The target is 8-oxo-dGTP diphosphatase from Bacillota.

Target sequence: MEVKFYDNIDDELLKFAVIISKSSGKWVFCKHKNRDTYEVPGGHREANENIIDTAKRELYEETGALEFSITPISVYSVTDKNEVNGTGEETFGMLYYAEIETFEEELHSEMEKIFLWDELPTEWTYPLIQPKLISKLKEIEEAKQISGTDIDSRLRISH

Starting minibinder sequence: MSEEEFRRKVRAAAEELLRERGVEDMPEELMQEMVDAGVRAQDSEDLVEISDEYADKAAREGFDPGLVFRAIMRALTVITWEELERQ

However plausible, the structures and binding effects described here are computed, not measured.

## Mutant 1

Binder Thr77, in helix 4, rests against target Thr122 and Trp124 and hydrogen-bonds to the Trp124 backbone. What does p.Thr77Ile do?

It causes a large predicted loss against the starting design, the first template for mutation. No reliable binding mode emerges. Isoleucine keeps the branching but adds bulk and lacks the hydroxyl, so it probably fits poorly against the target backbone.

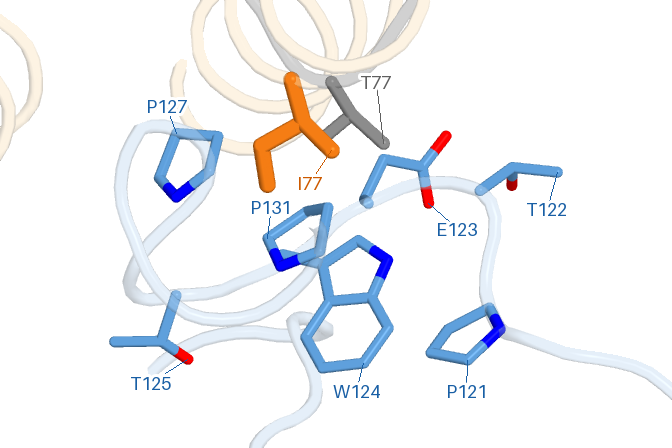
The p.Thr77Ile site on the template's pose, with the old side chain gray, the new one orange, and target residues including Thr122 and Trp124 blue. Here and below, any dashes link polar atoms that lie close in one sampled model; the text goes by what most predictions agree on, which may be fewer bonds.

## Mutant 2

How does p.Leu47Thr fare, given that this helix 3 leucine touches target Pro127?

It outperforms in silico and becomes the template. Thr47 still meets Pro127, while binder Glu45 gains a backbone hydrogen bond to target Asp80, despite their like charges, and binder Gln42 leaves target Asn82. The smaller side chain may let the neighboring loop settle differently.

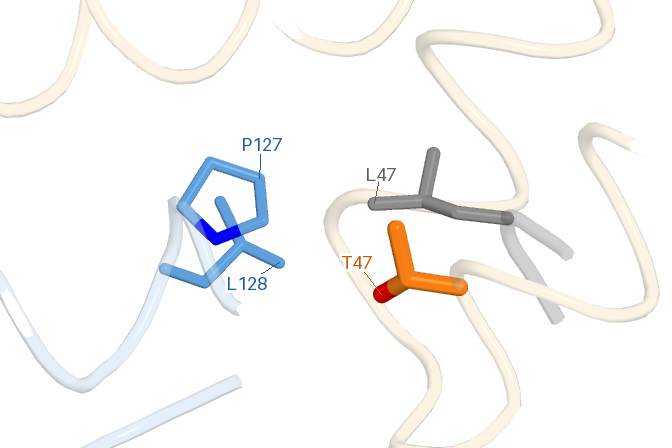
The p.Leu47Thr site beside target Pro127 and Leu128.

## Mutant 3

Binder Thr77 bonds to target Trp124, and Leu84, further along helix 4, lies against target Pro131, Lys132 and Ser135. What follows from p.Thr77Met + p.Leu84Trp?

A much weaker binder is expected, and it cannot be placed with confidence. Both side chains grow and a hydroxyl disappears, so crowding or the missing bond could be responsible.

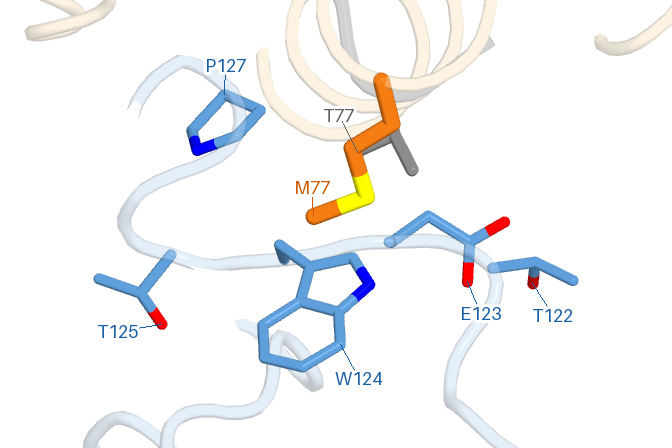
The p.Thr77Met mutation on the template's pose, near target Thr122, Trp124 and Pro127.

## Mutant 4

In helix 4, Thr80 hydrogen-bonds to the target's Pro127 backbone and touches Pro131 and Lys132, while Trp81 contacts target Leu120, Pro131 and Ile134. What is the effect of p.Thr80Ile + p.Trp81Leu?

The pair is predicted to be strongly deleterious, leaving no dependable model of the complex. Losing the hydroxyl, the broad aromatic surface or both may explain this.

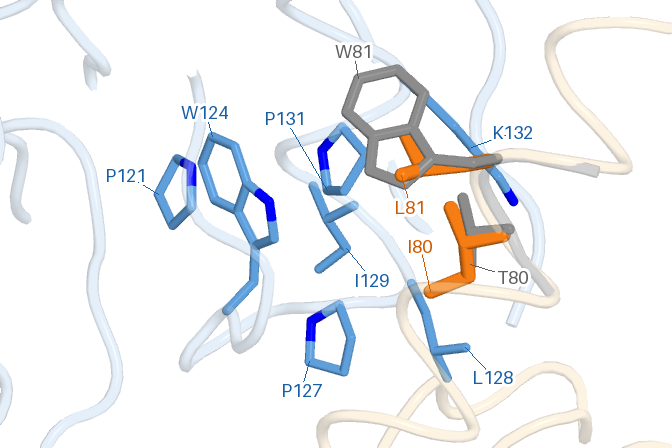
The p.Thr80Ile + p.Trp81Leu pair on the template's pose, with target Trp124, Pro127 and Pro131.

## Mutant 5

Arg74 in binder helix 4 forms a salt bridge with target Glu123. How does p.Arg74Asn compare?

It underperforms by a wide margin in silico, and its placement is uncertain. Asparagine is polar but short and uncharged, and probably cannot replace the ion pair.

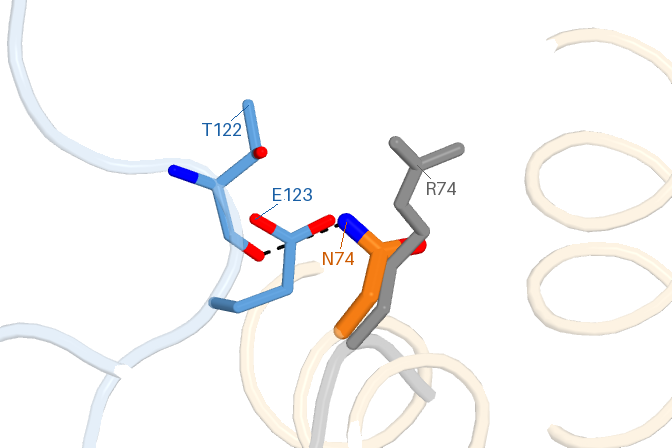
The p.Arg74Asn site with target Thr122 and Glu123.

## Mutant 6

In a binder loop, Ser44 grazes target Met1, Asp80, Asn82 and Leu128, and Glu45 makes its backbone hydrogen bond to Asp80. What happens with p.Ser44Val + p.Glu45His?

The result is a predicted loss. Val44 skims Asp80 and His45 leans on Leu128 instead. Binder Thr47 leaves target Pro127, and binder Asp52 loses its salt bridge to target Arg35. These disruptions may outweigh any relief of charge repulsion.

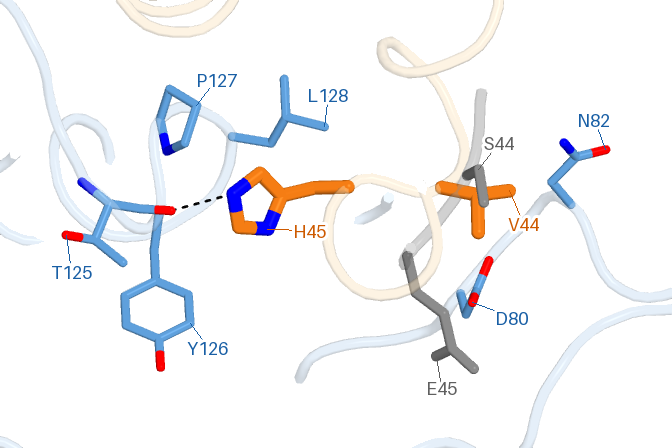
The p.Ser44Val + p.Glu45His pair near target Asp80 and Leu128, with the template laid onto the new pose.

## Mutant 7

Binder Arg70 and Arg74 both form salt bridges with target Glu123, and Arg70 also touches target Asp36. Where does p.Arg70Leu + p.Arg74Thr rank?

It ranks far below the template, a large predicted loss with no trustworthy binding mode. Removing both positive charges from this face of helix 4 likely leaves the acidic patch without a partner.

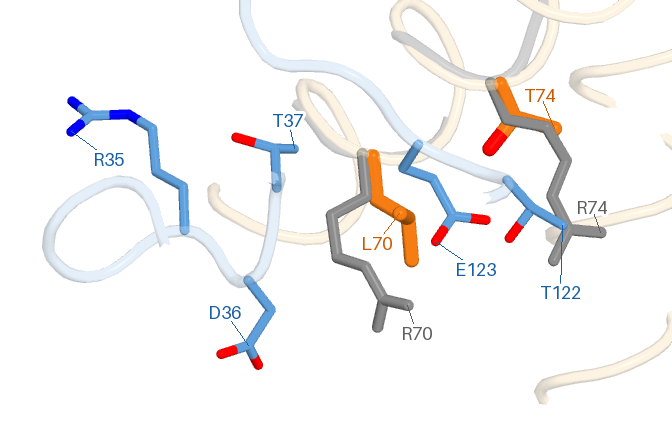
The p.Arg70Leu + p.Arg74Thr pair on the template's pose, facing target Asp36 and Glu123.

## Mutant 8

What comes of p.Glu45Asp + p.Arg74Gly, which alters the binder's loop contact with target Asp80 and one of its bridges to target Glu123?

This mutant is expected to be a weaker binder. Asp45 holds no lasting contact, and Gly74 only brushes target Thr122 and Glu123. Binder Thr47 and Asp52 lose their contacts with Pro127 and Arg35. Binder Arg21 now pairs with Glu123, perhaps partly replacing the missing charge.

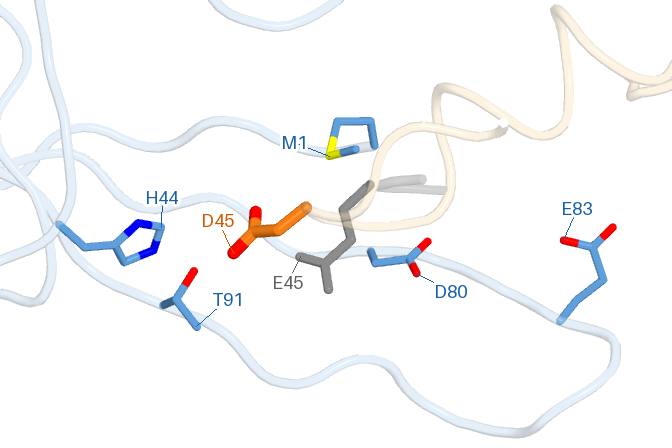
The p.Glu45Asp site with target Met1, Asp80 and Glu83.

## Mutant 9

And p.Arg74Gly alone, removing the same bridge to target Glu123?

The predicted loss is large, and the complex is no longer well defined. Besides lacking charge, glycine may loosen the helix. Why adding p.Glu45Asp softened the loss is unclear, though the Arg21 bridge in that model may have helped.

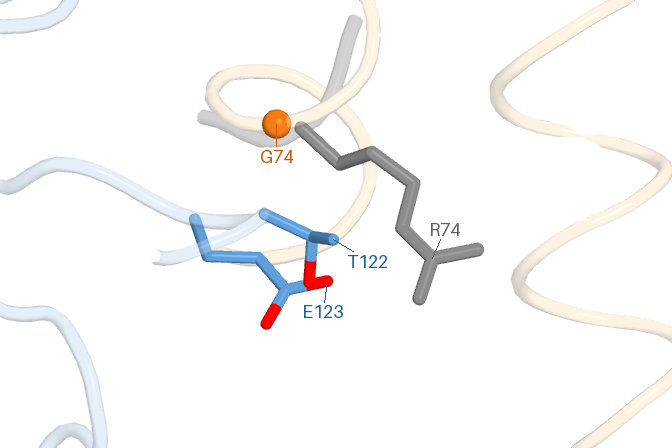
The p.Arg74Gly mutation on the template's pose, beside target Thr122 and Glu123.

## Mutant 10

Asp43, ending binder helix 2, shares a backbone-to-backbone hydrogen bond with target Asn82. What does p.Asp43Met bring?

It is predicted to be deleterious. Met43 finds no stable partner, binder Glu45 loses its bond to Asp80, and binder Thr47 slips off Pro127. A side chain can influence backbone contacts, here possibly by shaping the adjoining loop.

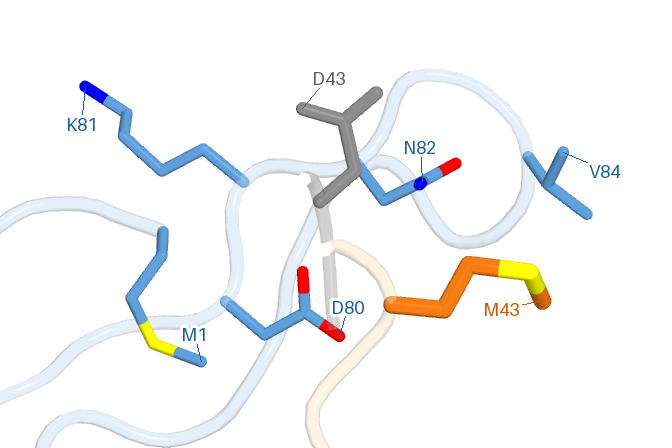
The p.Asp43Met site near target Met1, Asp80 and Asn82.

## Mutant 11

Binder Leu84 covers Pro131, Lys132 and Ser135 on a target helix. How does p.Leu84Lys perform?

It underperforms severely in silico, with no convincing docked arrangement. Lysine probably sacrifices hydrophobic packing while bringing a positive charge near Lys132.

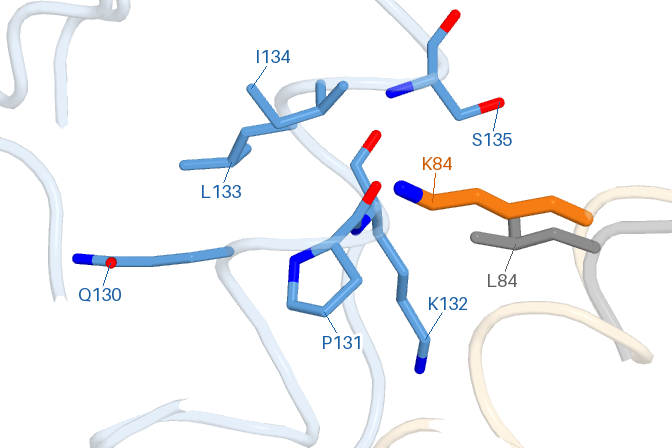
The p.Leu84Lys mutation on the template's pose, against target Pro131, Lys132 and Ser135.

## Mutant 12

Binder Thr77 both packs against target Thr122 and Trp124 and bonds to the latter's backbone. What about p.Thr77Ser?

Weaker binding is expected. Ser77 hydrogen-bonds to the backbones of both residues but loses the packing. Taken with p.Thr77Ile, this suggests that the site uses threonine's methyl as well as its hydroxyl.

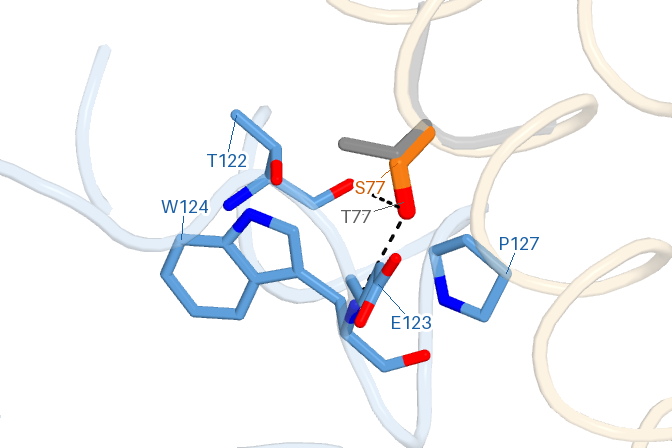
The p.Thr77Ser site with target Thr122 and Trp124.

## Mutant 13

Binder Ser44 lightly touches target Met1, Asp80, Asn82 and Leu128, and Val48 in helix 3 just reaches target Thr125. What does p.Ser44Thr + p.Val48Thr change?

Very little: it is predicted to be neutral, and the template stays. Thr44 grazes Met1, Thr48 grazes target Arg35, and binder Thr47 loses Pro127. These marginal contacts seem to contribute little.

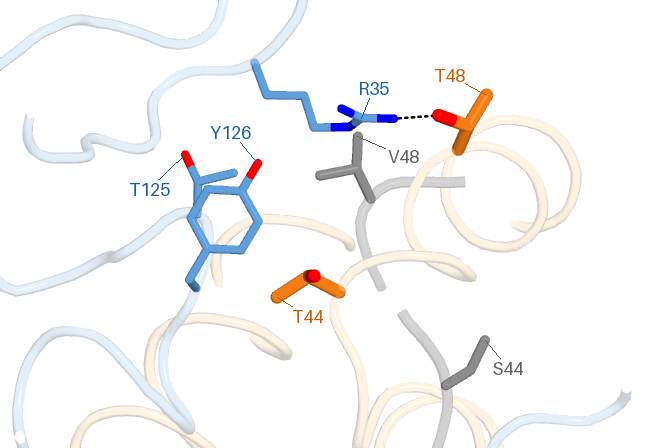
The p.Ser44Thr + p.Val48Thr pair with target Arg35, Thr125 and Tyr126, the template laid onto the new pose.

## Mutant 14

In helix 4, Gly66 has no consistent target contact, while Arg70 touches target Asp36 and bridges to Glu123. How does p.Gly66Arg + p.Arg70Lys fare?

It gives a large predicted gain and becomes the template. Arg66 meets target Asn34 and forms a salt bridge with Asp36, despite nearby target Lys31. Lys70 touches Asp36, Thr37 and Glu123 without a salt bridge, and binder Thr47 leaves Pro127. The new ion pair and a firmer helix are plausible causes, though neither mutation is tested alone.

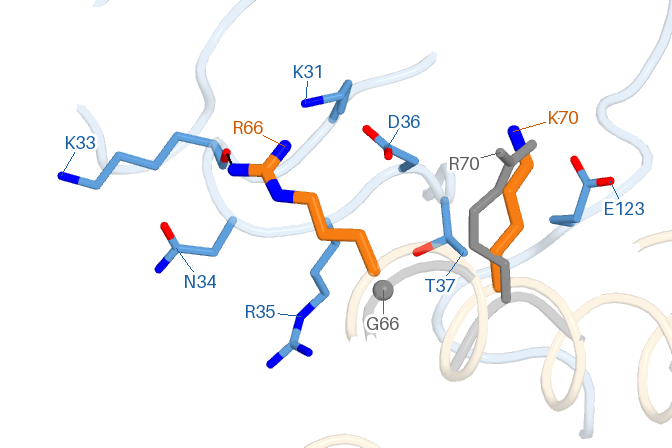
The p.Gly66Arg + p.Arg70Lys pair among target Lys31, Asn34, Asp36 and Glu123.

## Mutant 15

With binder Arg74 paired to target Glu123 and Thr77 bonded to target Trp124, what does p.Arg74Tyr + p.Thr77Ile do?

It is expected to be a far weaker binder, and its position cannot be assigned reliably. Tyrosine lacks the charge and isoleucine the hydroxyl, consistent with earlier losses at both sites.

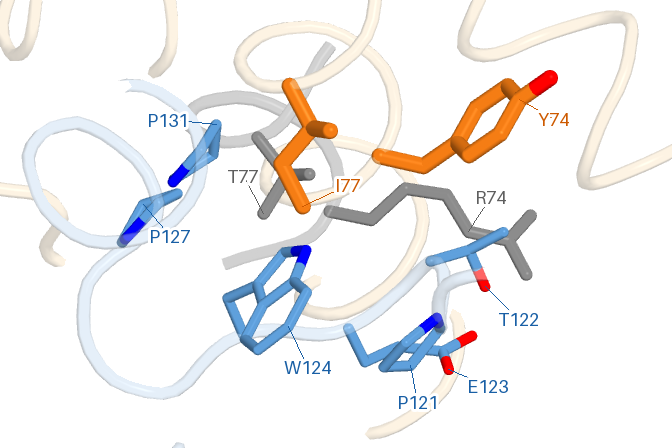
The p.Arg74Tyr + p.Thr77Ile pair beside target Thr122, Glu123 and Trp124.

## Mutant 16

Val10 in binder helix 1 makes no persistent target contact, and Lys70 lies against target Asp36, Thr37 and Glu123. What results from p.Val10Phe + p.Lys70Arg?

The pair is predicted to be beneficial and is carried forward. Arg70 regains its salt bridge to Glu123, binder Arg74 adds packing against target Thr122, and Phe10 stays out of steady contact. The restored bridge is a likely reason, but an effect of Phe10 within the binder cannot be excluded.

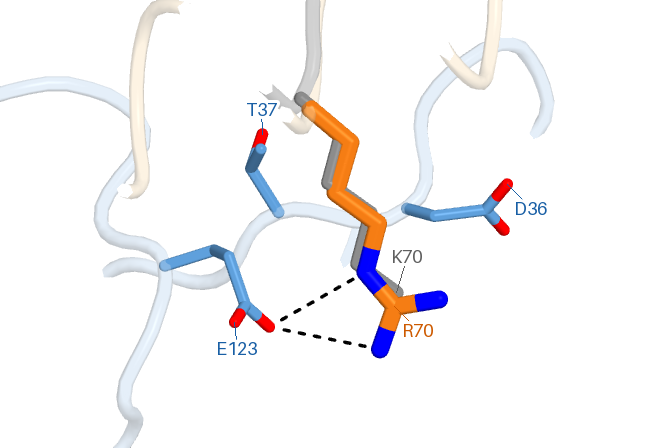
The p.Lys70Arg site with target Asp36, Thr37 and Glu123.

## Mutant 17

Binder Asp43 bonds backbone to backbone with target Asn82, while Arg66 bridges to target Asp36 and now bonds to the Arg35 backbone. How does p.Asp43Asn + p.Arg66Lys compare?

It performs about equally in silico, so the template is kept. Asn43 preserves its backbone bond. Lys66, still near target Lys31, retains the salt bridge and trades the Arg35 hydrogen bond for packing. Either positive side chain appears to serve here.

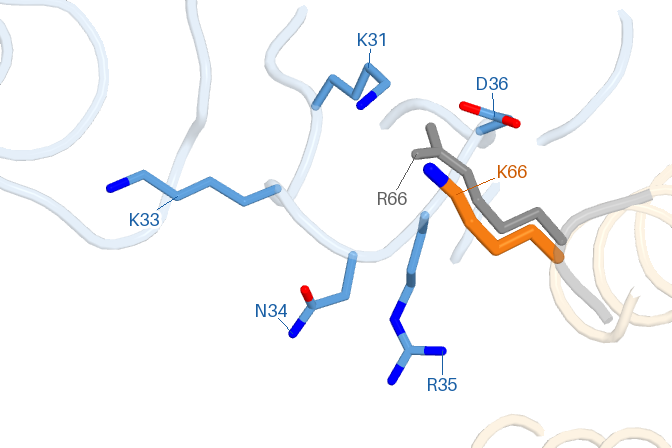
The p.Arg66Lys site near target Lys31, Arg35 and Asp36.

## What the predictions favor

The best design is mutant 16, which carries p.Val10Phe + p.Leu47Thr + p.Gly66Arg relative to the start. It shows a large predicted gain overall and a confidently modelled interface.

Its sequence: MSEEEFRRKFRAAAEELLRERGVEDMPEELMQEMVDAGVRAQDSEDTVEISDEYADKAAREGFDPRLVFRAIMRALTVITWEELERQ

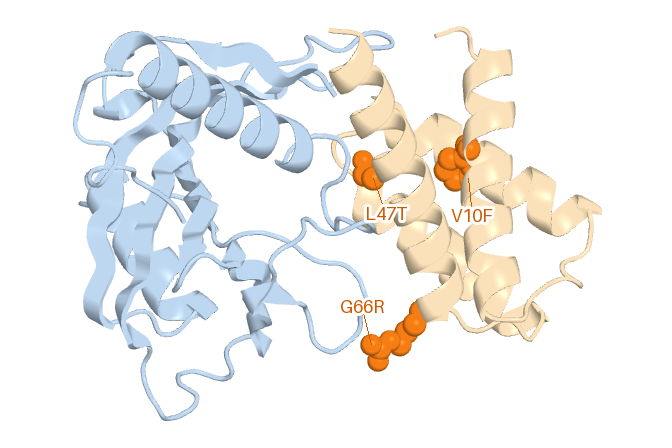
The whole final complex, with the target pale blue, the binder pale orange and side chains that differ from the start as orange spheres.

Binder helix 4 carries the interface. The predictions favor positive charges facing target Asp36 and Glu123: arginine or lysine at 66, arginine at 74, and probably arginine at 70. At 77 they favor threonine, which both packs and hydrogen-bonds. Around target Pro131 they favor hydrophobic Leu84, along with Thr80 and Trp81, which are tested only as a pair. Binder Phe69, Met73 and Leu76 add packing across target Arg35, Thr37 and Pro127, but are never varied.

Elsewhere, the predictions prefer threonine to leucine at 47 and favor keeping the backbone bonds from positions 43 and 45 to target Asn82 and Asp80. They argue against neutralizing position 74, enlarging or trimming Thr77, putting lysine at 84, or disturbing the loop that follows helix 2.